The target is a pentapeptide repeat-containing protein from an unclassified Streptomyces, possibly just one domain of it.

Target sequence: MADTMSAMDKVVTAKEDLASRRRYAALQRESFDGGHLASMRLQQVWFTRCTFRRADLRQATLDGCRFKLCDLRGANLSGASLRGVCLAGCDLTGAGLRGRS

The site consists of neighbouring strands and their adjoining loops, approached by a 92-residue minibinder. Structures and binding outcomes throughout come from computation, and none has been measured.

Starting binder: DPEDITYVEIEATYNKKTKTFTAVVTFDNGITFTPTVTDDKPEELESDDGISVKLVYDKKKKKLSLIITLTDDDGNSQTLDWENMEYEEEEN

Modelled complex:
């Protein structure tokens, strides 16, 4: 069982790595579409050409994160903390921003 | 091969006895850098295979920073930085 690591296992591991590696990281060309990321705490993570379409980011803490050329269409950022966040070239069409500070 | 890299992570630590900051920088292609800095040597740059990693400590502001530059075969580069990083240390 443990000897069957594959490219598909790498994709699952990348999502687990984000959950366990929530600071001082950089990711690119990763999809988190529809992701259940509510209340996740991230600190100074770079996202380049990543997608978060319709992702649930309610009450997430994204302090100091950088989003470059990311697709955030329909993402739910209600109540999220965006202190020090930089967004460049991102698509926020339909994103929910209610209640954030 | 820098164009195959999709993930990098950084872990910063401070050793009180040697007064040394270390950053362990790991890329998903297996390349690892471990720059160190002290008050007396506040910058260290490591480079390999189109990747440049620089650790910097500003003693006056007590800020630890890391800068990564990725350069492809065509000479195009991108720069990532992390400022005022938290690190694991002994409290008193």

Initially, the binder's first strand pairs through its backbone with target Tyr24 to Gln28. Its seventh strand lies along target Gln44 and Trp46, and glutamates near its C-terminus meet target Arg23.

Assuming the binder acquires tyrosine 7 to glutamate, glutamate 9 to threonine, glutamine 78 to lysine and glutamate 88 to threonine, the complex is predicted to be far less stable. No reliable pose emerges. Binder Tyr7 had rested on target Arg21 and Leu27, while Glu9 and Glu88 formed salt bridges with target Arg21 and Arg23. Threonine cannot replace those charges, which may contribute.

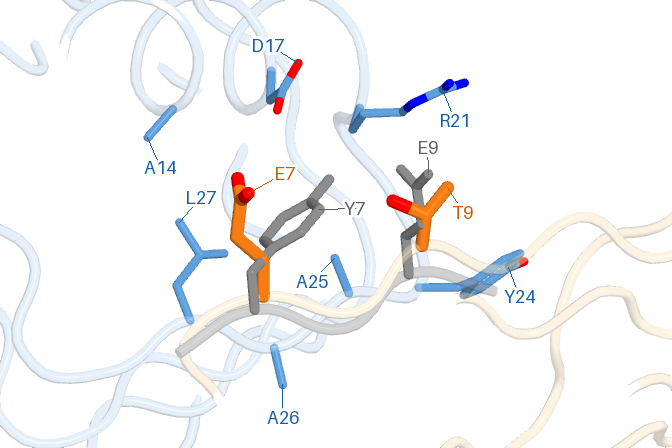
Tyrosine 7 to glutamate and glutamate 9 to threonine, overlaid on the parent pose near target Arg21 and Leu27, with old side chains gray, new ones orange and target residues blue. Dashes in these pictures mark polar contacts in a single prediction; the description keeps to bonds found in a majority of the models.

The next design enters glutamine 78 to arginine, threonine 79 to isoleucine and glutamate 88 to leucine, with essentially no predicted change from the parent sequence. Binder Arg78 gains a hydrogen bond to target Gln28, and Ile79 remains peripheral. Leu88 gives up the bridge to target Arg23, and binder Trp82 slips off target Ala26. Gains and losses may cancel, and the parent stays.

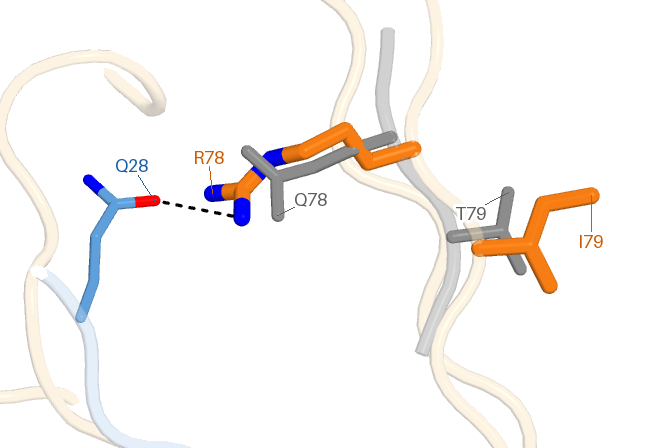
Glutamine 78 to arginine and threonine 79 to isoleucine, with target Gln28.

With threonine 79 to serine, methionine 85 to tyrosine and glutamate 86 to glutamine installed, the binder is expected to be far inferior. Its placement becomes uncertain. Binder Met85 had lain against target Tyr24, where a rigid ring may fit less readily, and neutral Gln86 cannot keep the salt bridge to target Arg23.

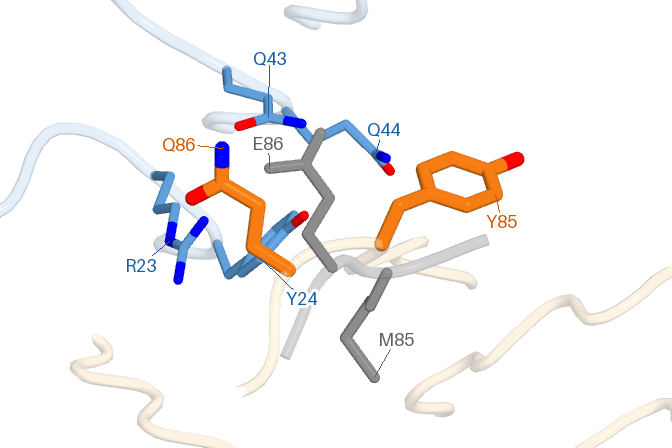
Glutamate 86 to glutamine and methionine 85 to tyrosine, overlaid on the parent pose beside target Arg23 and Tyr24.

For tyrosine 7 to lysine, valine 8 to isoleucine, aspartate 73 to glutamate and tryptophan 82 to phenylalanine, the computed verdict is a gain. Binder Lys7 still leans on target Leu27, presumably through its methylenes. Ile8 keeps its backbone pairing with target Ala26 and offers it a larger hydrophobic side chain, while Glu73 makes no lasting contact. Phe82 retains most of tryptophan's packing but loses target Ala26 and a hydrogen bond to the Gln44 backbone. No single mutation can be credited, and together they become the parent sequence.

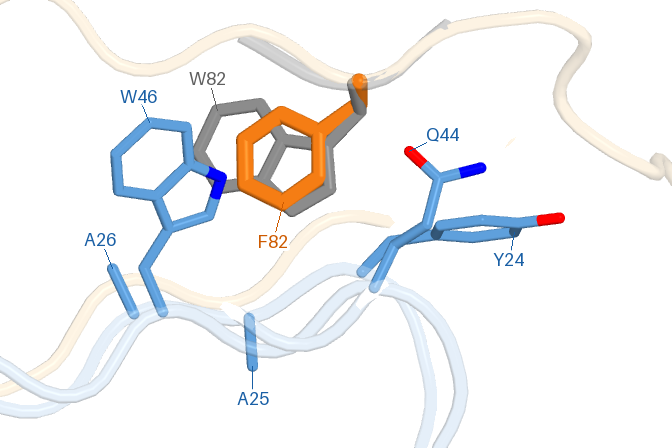
Tryptophan 82 to phenylalanine among target Tyr24, Ala25, Ala26, Gln44 and Trp46.

Given lysine 7 to alanine, isoleucine 10 to valine, leucine 70 to isoleucine and glutamate 83 to methionine, the modelled complex is less stable. Binder Val10 and Met83 preserve their predecessors' contacts, but Ala7 only grazes target Leu27 and Ile70 leaves target Gln28. Backbone bonds from binder Glu3 and Ile5 to target Arg29 also disappear, suggesting a loosened N-terminus.

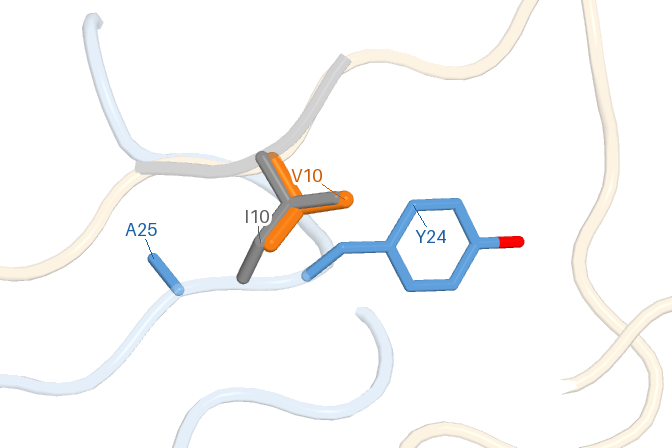
Isoleucine 10 to valine beside target Tyr24 and Ala25.

Next come threonine 6 to valine, lysine 7 to glutamate and methionine 85 to isoleucine, a large predicted regression. The binder finds no convincing pose. Its Thr6 had paired with the target Gln28 backbone, which valine could also do. Poorer packing of Glu7 on target Leu27, or of branched Ile85 on Tyr24, may matter more.

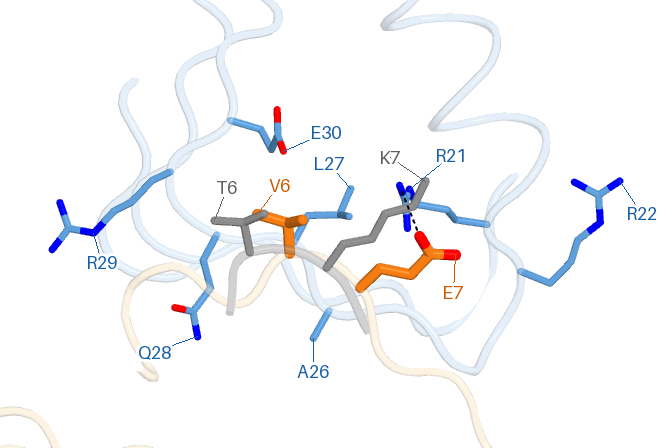
Threonine 6 to valine and lysine 7 to glutamate near target Leu27, Gln28 and Glu30.

Carrying isoleucine 10 to phenylalanine, phenylalanine 82 to leucine, glutamate 83 to aspartate and glutamate 86 to tyrosine, the binder is predicted to be much weaker. No dependable complex forms. Binder Leu82 lacks the flat ring that lay against target Tyr24 and Trp46, Phe10 may crowd Tyr24, and Tyr86 has no charge for target Arg23.

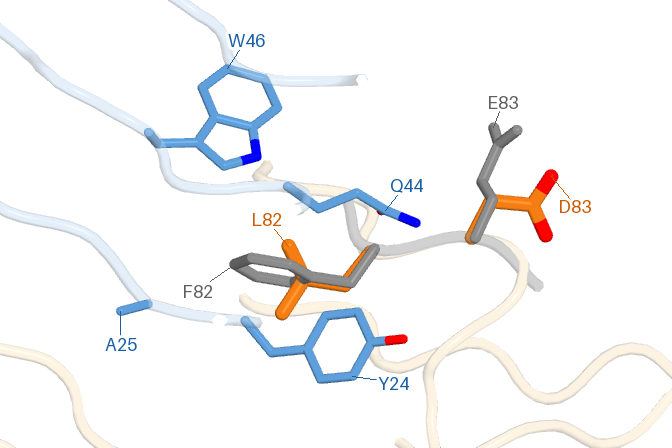
Phenylalanine 82 to leucine and glutamate 83 to aspartate, overlaid on the parent pose by target Tyr24, Gln44 and Trp46.

For glutamate 3 to aspartate, isoleucine 8 to alanine, leucine 80 to lysine and asparagine 84 to phenylalanine, the modelled verdict is a heavy loss. The pose is unresolved. Binder Ile8 and Leu80 had covered target Ala26 and Trp46 respectively, so shrinking one and charging the other plausibly weakens the hydrophobic centre.

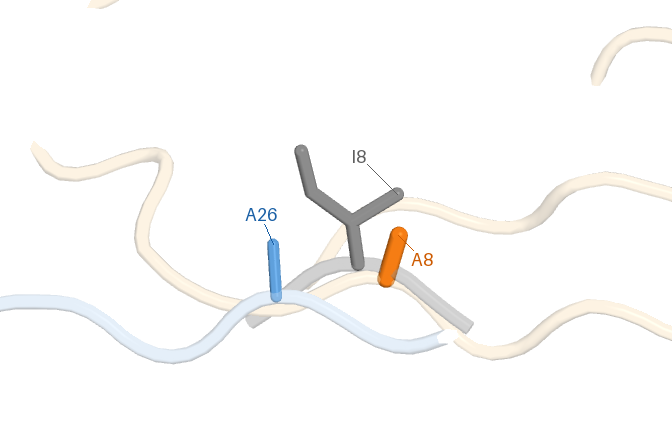
Isoleucine 8 to alanine, overlaid on the parent pose at target Ala26.

If the binder takes on glutamate 9 to tyrosine, leucine 70 to arginine and leucine 80 to glutamine, the complex is expected to be far less stable. Binder Tyr9 trades the parent's salt bridge with target Arg22 for packing on Asp17, Arg22 and Ala25 and a hydrogen bond to Asp17. Gln80 touches target Ala26 and Trp46, while binder Ile5 loses its bond to target Arg29. The added contacts may not repay the lost charge pair and the replacement of leucines with polar residues.

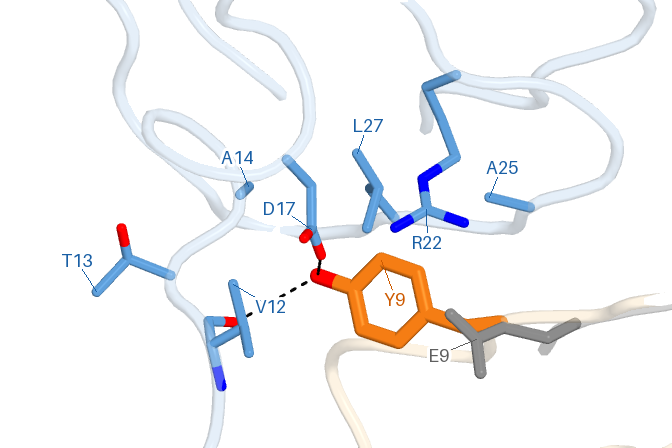
Glutamate 9 to tyrosine near target Asp17, Arg22 and Ala25.

The following entry, phenylalanine 33 to leucine, serine 77 to threonine and phenylalanine 82 to tryptophan, is a predicted improvement. Binder Trp82 regains target Ala26 and the hydrogen bond to the Gln44 backbone, which phenylalanine has no ring NH to donate. Leu33 and Thr77 make no steady contact with the target, so tryptophan is the likeliest explanation, although it is not tested alone. This design becomes the parent sequence.

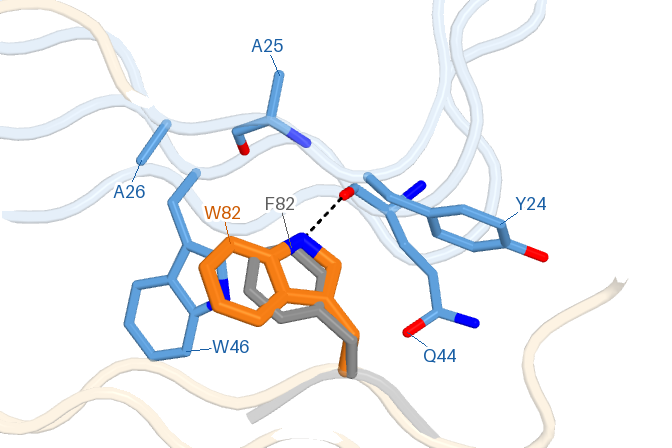
Phenylalanine 82 to tryptophan among target Tyr24, Ala25, Ala26, Gln44 and Trp46.

With isoleucine 10 to leucine, leucine 80 to isoleucine and aspartate 81 to serine in place, the modelled binder is far inferior. The mutated positions keep their contacts with target Tyr24 and Trp46, and Ile80 adds target Ala26. However, the pose shifts and binder Glu88 loses target Arg23. The local contacts do not explain so large a drop.

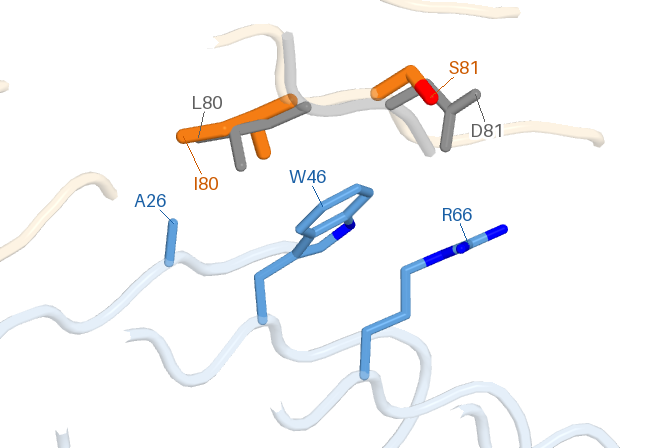
Leucine 80 to isoleucine and aspartate 81 to serine near target Ala26, Trp46 and Arg66.

For lysine 7 to glycine, glutamate 83 to alanine, glutamate 86 to proline and glutamate 88 to lysine, the computed verdict is a large loss. No credible pose remains. Binder Gly7 has no side chain for target Leu27, and Pro86 may disrupt the backbone bond to target Tyr24. Both acidic partners of target Arg23 are gone, one replaced by a like charge.

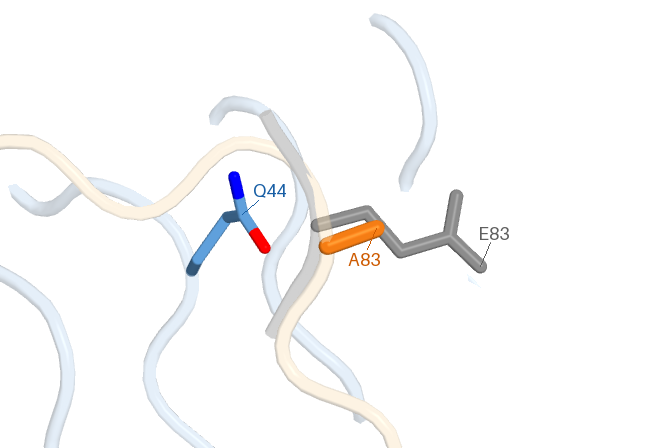
Glutamate 83 to alanine, overlaid on the parent pose at target Gln44.

Assuming isoleucine 8 to methionine, leucine 70 to phenylalanine and aspartate 81 to glutamate, the predicted complex is much less stable. The binder cannot be placed reliably. Its Met8 lacks the strand-favouring branch of isoleucine opposite target Ala26, and Phe70 adds bulk near target Gln28. Asp81 had bonded to target Trp46 through its backbone, so the effect of Glu81 is unclear.

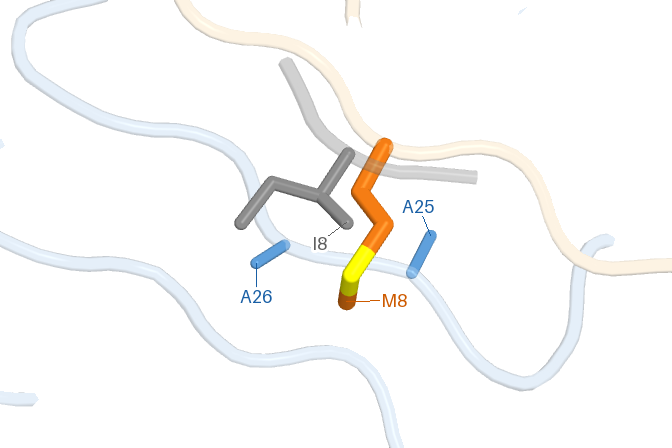
Isoleucine 8 to methionine, overlaid on the parent pose by target Ala25 and Ala26.

Another design enters lysine 7 to aspartate, leucine 70 to tyrosine and glutamate 86 to isoleucine, a steep modelled regression. Its pose is doubtful. Short, charged binder Asp7 seems ill suited to target Leu27, and Ile86 removes a salt bridge to target Arg23.

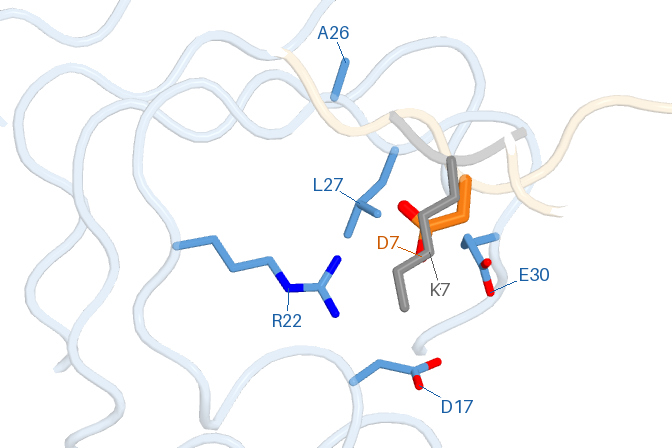
Lysine 7 to aspartate near target Asp17, Leu27 and Glu30.

With leucine 70 to isoleucine, tryptophan 82 to tyrosine and glutamate 88 to arginine installed, the binder is expected to be far weaker. It has no trustworthy pose. Binder Tyr82 may bury its hydroxyl awkwardly, and Arg88 could repel target Arg23. Since leucine at 88 was tolerated in an earlier combination, reversing this charge may cost more than removing it.

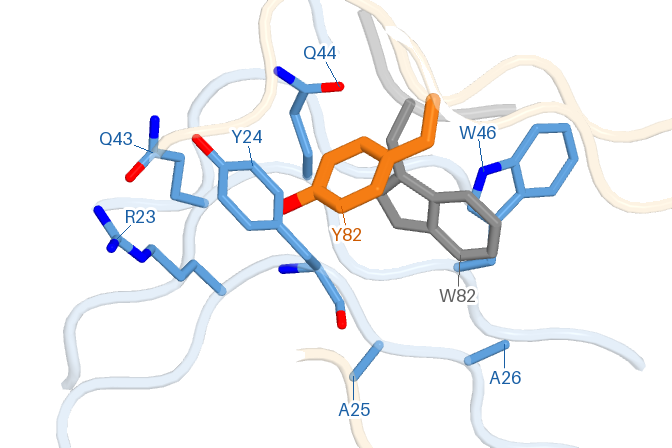
Tryptophan 82 to tyrosine, overlaid on the parent pose among target Tyr24, Gln44 and Trp46.

For threonine 6 to asparagine, leucine 70 to isoleucine and aspartate 81 to tyrosine, the predicted verdict is a large loss. The binder shifts, and its Asn6 lacks threonine's backbone pairing with target Gln28 and hydrogen bond to Glu30. Tyr81 loses the backbone bond to target Trp46, and other links to target Arg23, Gln28 and Arg29 vanish. Side chains can evidently influence even backbone pairing.

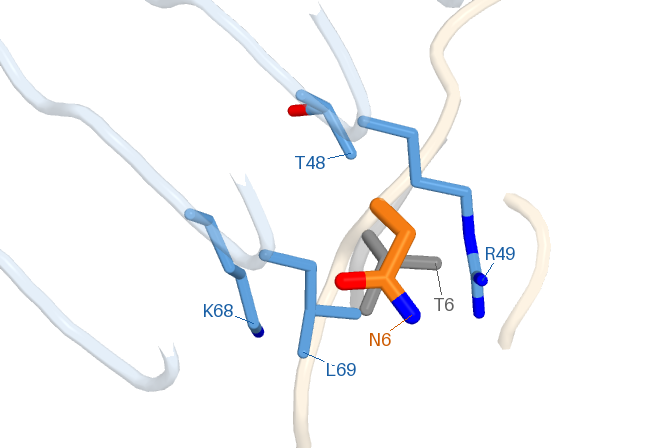
Threonine 6 to asparagine, with the old binder overlaid on the new pose near target Thr48, Arg49, Lys68 and Leu69.

The best design overall carries Lys7, Ile8, Leu33, Glu73 and Thr77, with the original Trp82 restored. It is predicted to bind far better than the start, with a confidently modelled interface.

Final binder: DPEDITKIEIEATYNKKTKTFTAVVTFDNGITLTPTVTDDKPEELESDDGISVKLVYDKKKKKLSLIITLTDEDGNTQTLDWENMEYEEEEN

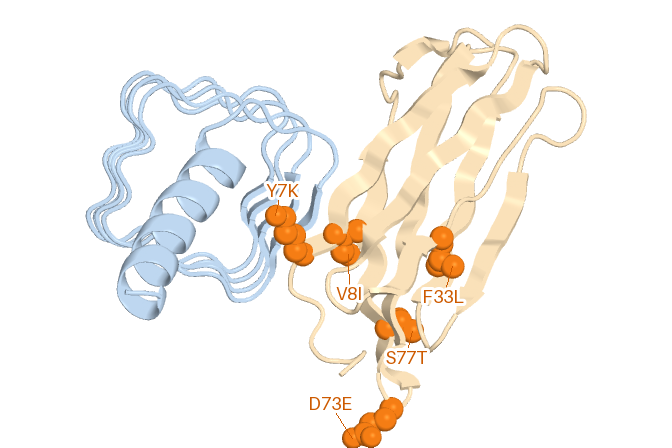
The final complex, with the target pale blue, the binder pale orange and side chains that differ from the start as orange spheres.

The predictions favor a binder that pairs its backbone with target Tyr24, Ala26 and Gln28 on one side and Gln44 and Trp46 on the other. Binder Thr6, Ile8 and Ile10 supply branched, strand-friendly side chains, and position 7 suits one long enough to cover target Leu27. Trp82 fills the centre with both packing and a hydrogen bond, flanked by Leu80 on target Trp46 and Met85 on target Tyr24. Glutamates at binder 86 and, less critically, 88 complement target Arg23.

Because the mutations come in groups, the warnings are tentative. The predictions disfavor acidic or tiny residues at binder 7, polar ones at 80, leucine or tyrosine at 82, loss of the acid at 86 and positive charge at 88.